A surface made largely of helices, with exposed hydrocarbon and aromatic side chains beside a charged loop, poses a double problem: a binder must cover the oily part while finding partners for the polar groups it shields from water. Here that surface belongs to a DUF7674 domain-containing protein from Mucilaginibacter auburnensis, and the binder is a nanobody. The structures, like the direction of each shift in binding, are computed predictions that no measurement has confirmed.

Target sequence: MVPEYNYESNAFKDDGIYLFMNDFASTLAESIKQDPNSHFVSNSFNYINTIGERSDPDVINLINVGIIEILYTEQSLSRAFIAMRLSEKLSVLFHAWSEHYR

Starting nanobody: QVQLVESGGGLVQAGGSLRLSCAASRSISIIFYMGWYRQAPGKQRELVADISIFGSTKYADSVKGRFTIARDNAKNTAYLQMNSLKPEDTAVYYCNAEVLGDTVEELWGQGTQVTVSS

Here is the predicted structure of the unmutated complex.
């Protein structure tokens, strides 16, 4: 059974921000499929991890919903591969999506 | 290419004030954090202050109560108001921005000298 996806508040539903973040996440997913060892892939994970280590919980939630969730739900990618490239903090958030998706 | 444009700085007497500005080019889609680091001769670069896209601030202990960071998201600009300046605040101040997009993961300004004389 797939859990129903719930939307966040209007402050985090700005179409420009979410569209950009979802586009980035989709590009990263496609890049992993084509060459998981590319500079773009490694730089993208380093970038996500750097922002995710900062302390503002609203920024962390933006990363989690806008990028991490998209990576979790990408069926063609190995979840182990993604988790291995995420920081410890973000890997916890990544695995928490199992509460909502198969 | 995305750039940070810094302004402000200069020479000021102890007890005085300066205001630094840092503007990012309009090609950046999301700027998660903007802020300043500083580096004095012979010391490591240290965080002075930063501010998130949502307005959450962080300050080095040595500047709390004297420095205030603010941000105008519409202009992609951050401001550092520096009051009650001390000679130990003398350093090169570097604007920093952490962005997400097709740009680099960190942007740095060229640096602005702040000199506080006794």
């Amino acid at each position: 059974m797939v859990p129903e996806y719930n939307y966040e508040s209007n402050a985090f539903k700005d179409d420009g921000i979410y569209l950009f973040m979802n586009d980035f996440a989709s590009t990263l997913a496609e890049s992993i499929k084509q060459d998981p060892n590319s500079h773009f892939v490694s730089n993208s994970f380093n970038y996500i991890n750097t922002i995710g280590e900062r302390s503002d919980p609203d920024v962390i939630n933006l990363i989690n919903v806008g990028i991490i969730e998209i990576l979790y739900t990408e069926q063609s990618l190995s979840r182990a591969f993604i988790a291995m490239r995420l920081s410890e903090k973000l890997s916890v958030l990544f695995h928490a999506w199992s509460e909502h998706y198969r | 290419q995305v750039q940070l444009v810094e302004s402000g700085g200069g020479l000021v007497q102890a007890g005085g004030s300066l205001r630094l500005s840092c503007a990012a080019s309009r090609s950046i889609s999301i700027i998660f954090y903007m802020g300043w680091y500083r580096q004095a001769p012979g010391k490591q670069r240290e965080l002075v202050a930063d501010i998130s896209i949502f307005g959450s601030t962080k300050y080095a202990d040595s500047v709390k109560g004297r420095f205030t960071i603010a941000r105008d998201n519409a202009k992609n600009t951050a401001y550092l108001q520096m009051n009650s300046l001390k000679p130990e605040d003398t350093a090169v101040y570097y604007c920093n921005a952490e962005v997400l997009g097709d740009t680099v993961e960190e942007l740095w300004g060229q640096g602005t000298q702040v000199t506080v004389s006794s």

Residues are numbered sequentially along each chain, not by an antibody scheme. In the starting model, the binder's CDR1 loop sets Ile30 and Phe32 against the target's helices, while Tyr33 reaches the target loop holding Arg54 and Asp56. The binder's Asp50 and Glu98 form salt bridges with that arginine, its Ser52 hydrogen-bonds to that aspartate, and its Leu100 lies on target Met21 and Phe24. Each step changes the binder and is compared with the working design, the best so far.

The first step puts leucine in place of Phe54 and tyrosine in place of Glu105, and predicted binding gets much worse. The CDR2 ring of Phe54 rests on target Asp58, Val59 and Leu62, whereas Glu105, in CDR3, only grazes target Tyr47. The variant cannot be placed reliably on the target. Losing the flat ring may matter, but the two changes cannot be separated.

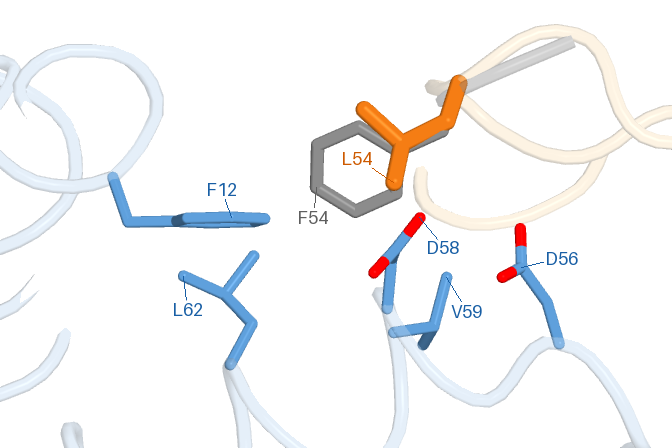
Leucine in place of Phe54, overlaid on the earlier pose near target Asp58, Val59 and Leu62, with the old side chain gray, the new one orange and target residues blue. Here and below, any dashes link polar atoms that lie close in one sampled model; the text counts only contacts that most of the models share.

With phenylalanine in place of Tyr33 and proline in place of Thr103, predicted affinity is sharply reduced. Tyr33 lies against target Arg54, Asp56 and Val59 and hydrogen-bonds to the Asp56 backbone; Thr103 has no lasting contact. No dependable complex emerges. Phenylalanine lacks the hydroxyl that probably makes that bond, though proline could also distort CDR3.

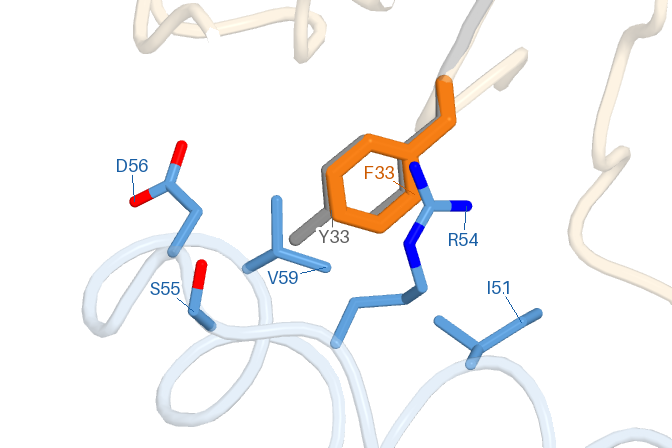
Phenylalanine in place of Tyr33, overlaid on the earlier pose beside target Arg54, Asp56 and Val59.

Looking at serine in place of Ile30 and glutamate in place of Gly101, the computed verdict is strongly unfavorable. Ile30 covers target Ile17, Phe20 and Met21, while Gly101 merely brushes Phe20. The variant's position is uncertain, but small, polar serine would plausibly leave this oily patch poorly covered.

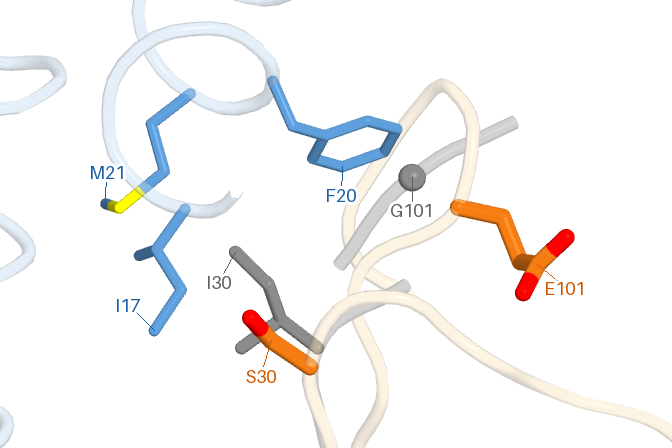
Serine in place of Ile30 and glutamate in place of Gly101, overlaid on the earlier pose near target Ile17, Phe20 and Met21.

The variant with phenylalanine in place of Tyr33 and arginine in place of Gly101 is predicted to bind far worse. Again no trustworthy binding geometry appears. Phe33 has now fared badly with two different companions, which strengthens, without proving, the case for a hydroxyl facing the target's Asp56 backbone.

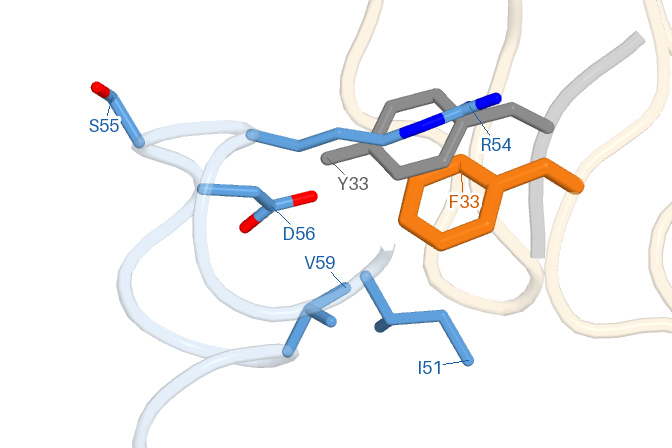
Phenylalanine in place of Tyr33, with target Ile51, Arg54, Asp56 and Val59.

When it comes to alanine in place of Val99 and aspartate in place of Gly101, modelled binding stays about where it was. Residue 99 hydrogen-bonds to target Tyr47 through its backbone, which alanine does too, and Asp101 skims target Phe20 as glycine does. Tolerance of an acid here suggests that Ser30, more than Glu101, caused the earlier loss.

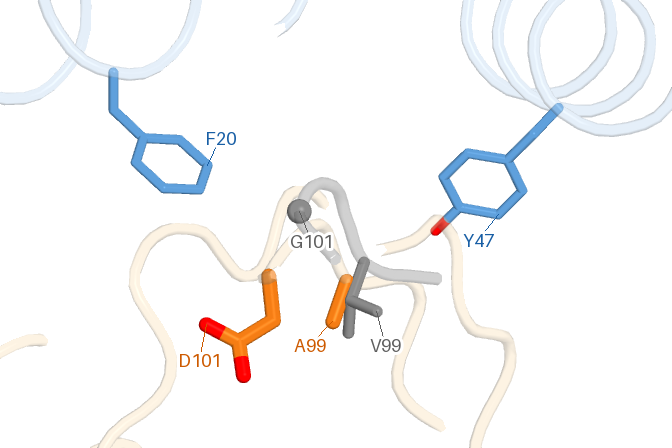
Alanine in place of Val99 and aspartate in place of Gly101, near target Phe20 and Tyr47.

Expected affinity after tryptophan in place of Tyr33 and leucine in place of Phe54 is greatly reduced. Both original rings meet target Val59, and without them the model finds no convincing complex. Tryptophan is bulkier and holds its hydrogen-bond donor elsewhere, while leucine lacks an aromatic face; either could be responsible.

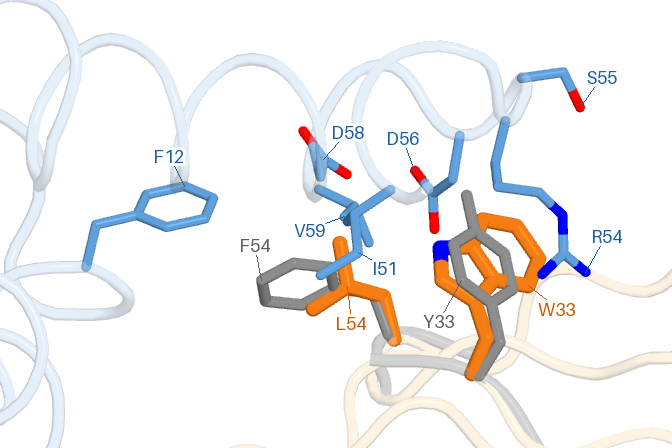
Tryptophan in place of Tyr33 and leucine in place of Phe54, overlaid on the earlier pose near target Arg54, Asp56 and Val59.

For lysine in place of Ser29 and proline in place of Gly101, the predicted verdict is neutral. Lys29 reaches target Phe20, where serine has no steady hold, and Pro101 settles against target Phe24 and Tyr47. These added contacts do not explain the lack of gain, and the starting nanobody remains the working design.

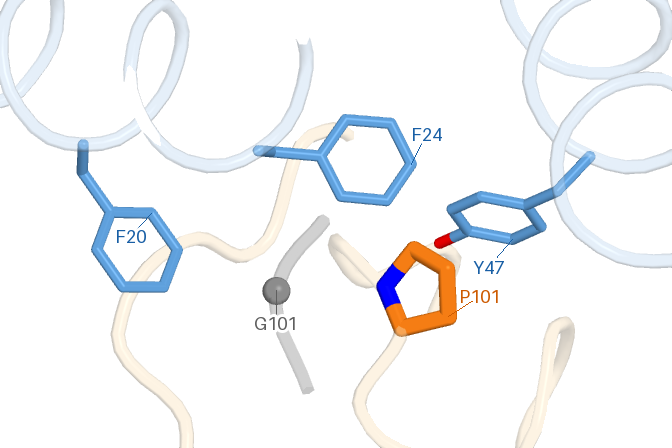
Proline in place of Gly101, with target Phe20, Phe24 and Tyr47.

With tyrosine in place of Phe54 and isoleucine in place of Val104, the interface is predicted to bind far better. Val104 hardly reaches target Tyr47, but Ile104 nestles among target Phe24, Ser44, Tyr47, Ile48 and Ile51. Tyr54 keeps its ring on target Asp58 and Val59, though it leaves Leu62. The binder shifts, bringing its Thr103 onto target Phe40 and its Glu106 onto Tyr47, while giving up Ile30's contact with Phe20 and Val99's hydrogen bond. Filling a largely hydrophobic hollow is an appealing explanation, but neither change is tested alone. Both enter the working design.

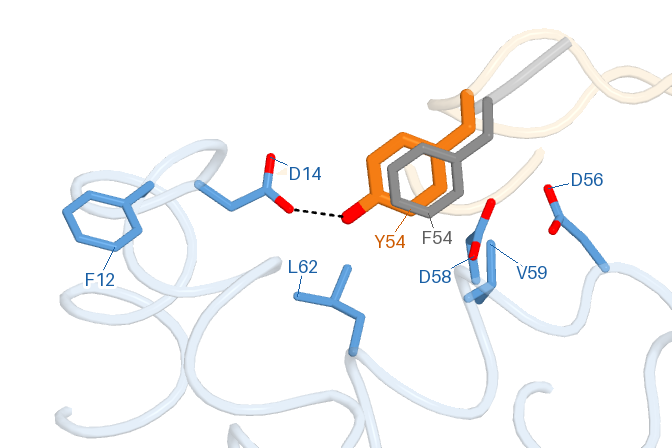
Tyrosine in place of Phe54, near target Asp56, Asp58, Val59 and Leu62.

With phenylalanine in place of Tyr54 and proline in place of Thr103, computed binding gets much worse. Phe54 regains target Leu62, but Pro103 lets go of target Phe40. The binder moves again, recovering those earlier Ile30 and Val99 contacts while Ile104 withdraws from target Ile48 and Ile51. Isoleucine at 104 thus seems to need surroundings that seat it deeply.

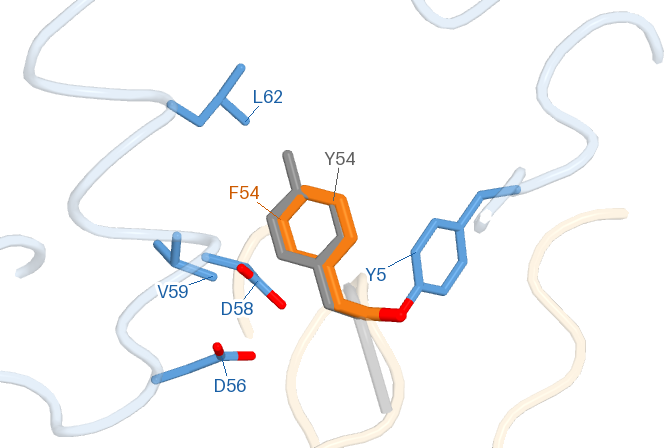
Phenylalanine in place of Tyr54, with the old binder overlaid on the new pose near target Asp58, Val59 and Leu62.

Predicted affinity falls steeply after proline in place of Thr103 and leucine in place of Ile104. The contact with target Phe40 again disappears, as does that of binder Glu106 with Tyr47. Leu104 touches target Phe24, Ser44 and Tyr47 but misses Ile48 and Ile51. Leucine's different branching may fit poorly, yet Pro103 accompanies the same withdrawal in the previous step and may be the cause.

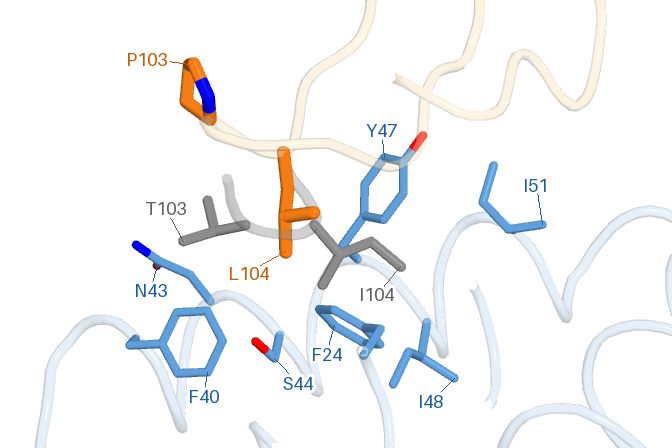
Proline in place of Thr103 and leucine in place of Ile104, with target Phe24, Phe40, Tyr47, Ile48 and Ile51.

Looking at proline in place of Ser29 and phenylalanine in place of Glu98, the computed verdict is favorable. Pro29 meets target Phe20, as serine does in the working design. Glu98 touches target Ile51 and pairs with Arg54; Phe98 gives up the salt bridge and spreads across Tyr47, Thr50, Ile51 and Arg54. Broader burial probably repays the lost charge pair, especially as binder Asp50 still engages the arginine, although proline may contribute by stiffening CDR1. Both changes are carried forward.

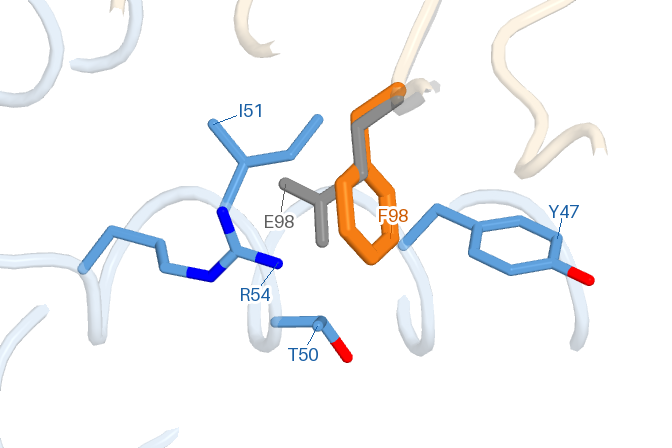
Phenylalanine in place of Glu98, against target Tyr47, Thr50, Ile51 and Arg54.

The variant with lysine in place of Tyr54 and histidine in place of Ile104 is expected to bind far worse. Lys54 forms a salt bridge with target Asp14 and keeps Asp58, but abandons Val59 and Leu62, both touched by tyrosine in the working design. His104 hydrogen-bonds to target Ser44 yet loses Ile48 and Ile51, and the binder shifts. The new polar bonds apparently cannot replace the lost hydrophobic cover.

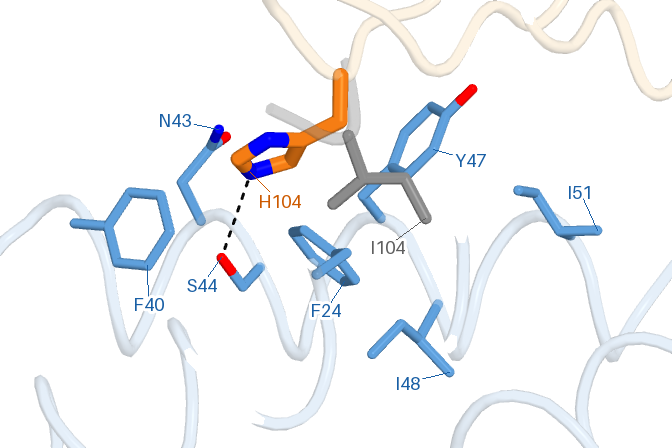
Histidine in place of Ile104, among target Phe24, Ser44, Tyr47, Ile48 and Ile51.

As for tyrosine in place of Phe32 and tryptophan in place of Glu105, predicted binding weakens greatly. Phe32 sits amid target Met21, Ile51, Val59, Leu62 and Ile63, while Glu105 is peripheral, and the variant has no reliable placement. A hydroxyl would be costly to bury in so nonpolar a pocket, though both aromatic replacements tried at 105 also accompany large losses.

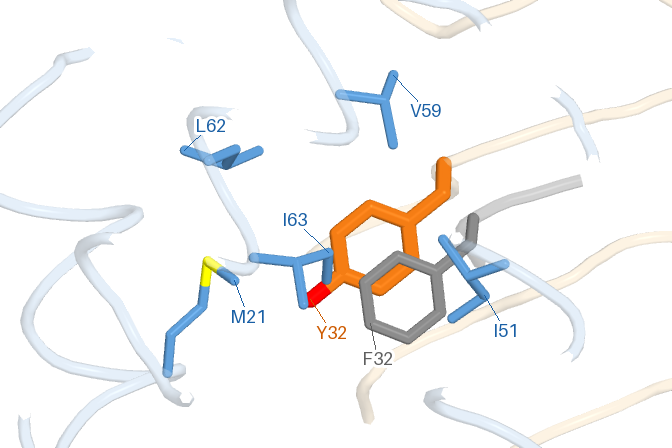
Tyrosine in place of Phe32, with target Met21, Ile51, Val59, Leu62 and Ile63.

Modelled affinity is much reduced with tryptophan in place of Phe32 and isoleucine in place of Phe98. Trp32 keeps the same pocket neighbors, but Ile98 retains only target Ile51. Binder Tyr33 also loses its hydrogen bond, and binder Ser52 and Ser56 no longer lie snugly against target Asp56. The larger ring may pry this edge apart, or the smaller residue at 98 may cover too little.

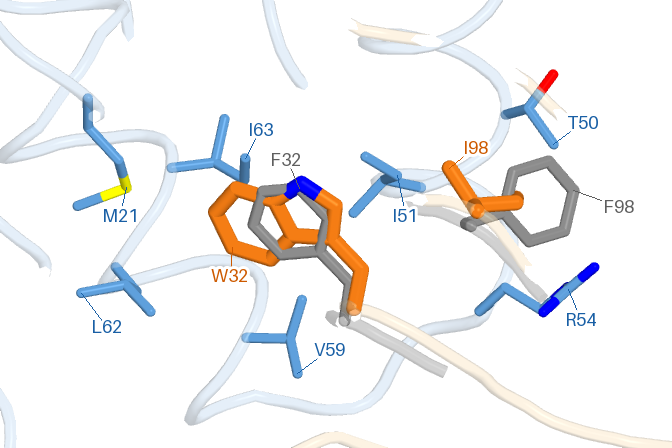
Tryptophan in place of Phe32 and isoleucine in place of Phe98, near target Met21, Ile51, Arg54 and Val59.

For lysine in place of Phe32 and leucine in place of Tyr33, the prediction is strongly unfavorable. No credible complex is found. Lysine would bring a charge into the hydrophobic pocket, and leucine's side chain cannot hydrogen-bond to the target's Asp56 backbone, so either could account for the loss.

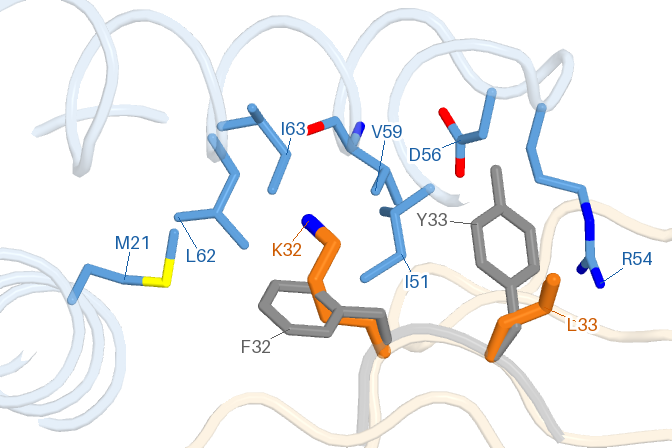
Lysine in place of Phe32 and leucine in place of Tyr33, overlaid on the earlier pose near target Met21, Ile51, Asp56 and Val59.

With alanine in place of Tyr33 and proline in place of Tyr54, the interface is computed to bind far worse. The variant's position is again unresolved. Removing both rings presumably uncovers target Arg54, Val59 and Leu62, and proline may also bend CDR2.

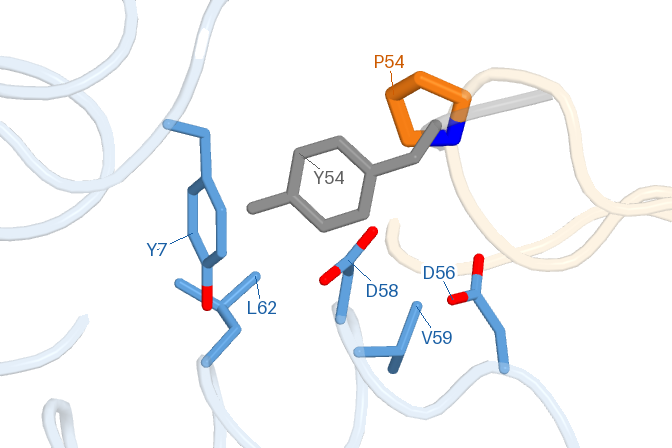
Proline in place of Tyr54, overlaid on the earlier pose near target Asp58, Val59 and Leu62.

The best design overall carries Pro29, Tyr54, Phe98 and Ile104. Its interface is modelled with confidence, and it is predicted to bind far better than the starting nanobody.

Final sequence: QVQLVESGGGLVQAGGSLRLSCAASRSIPIIFYMGWYRQAPGKQRELVADISIYGSTKYADSVKGRFTIARDNAKNTAYLQMNSLKPEDTAVYYCNAFVLGDTIEELWGQGTQVTVSS

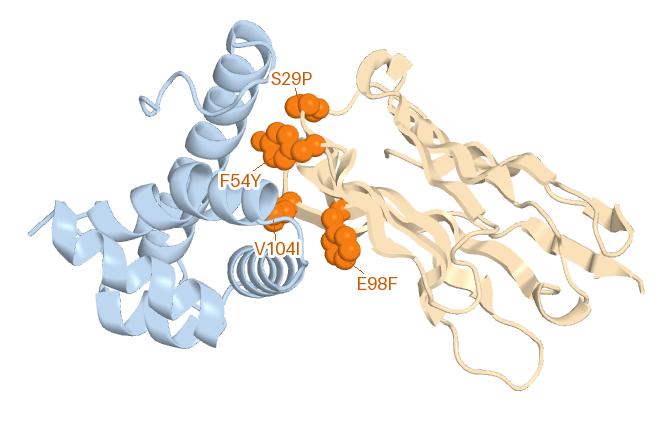
The whole final complex, with the target pale blue, the binder pale orange and side chains that differ from the start as orange spheres.

For this target, the predictions favor closely fitted nonpolar side chains over the helices and well-placed polar partners at the loop, with the caution that every change was tried as one of a pair. On the binder, that means isoleucine at 30 over target Ile17 and Met21, phenylalanine at 32 in the pocket by Val59 and Ile63, and isoleucine at 104 reaching Ile48 and Ile51, supported by Thr103 on Phe40. Broad rings suit binder positions 54 and 98, with tyrosine and phenylalanine respectively in the best design. At the loop, binder Tyr33 and Ser52 hydrogen-bond to target Asp56, and binder Asp50 pairs with Arg54. Binder positions 29, 99 and 101 appear more forgiving. The predictions discourage replacing Phe32 or Tyr33, even with close relatives, as well as proline at 103, nonaromatic residues at 54, and any exchange of hydrophobic cover at 30 or 104 for a polar group.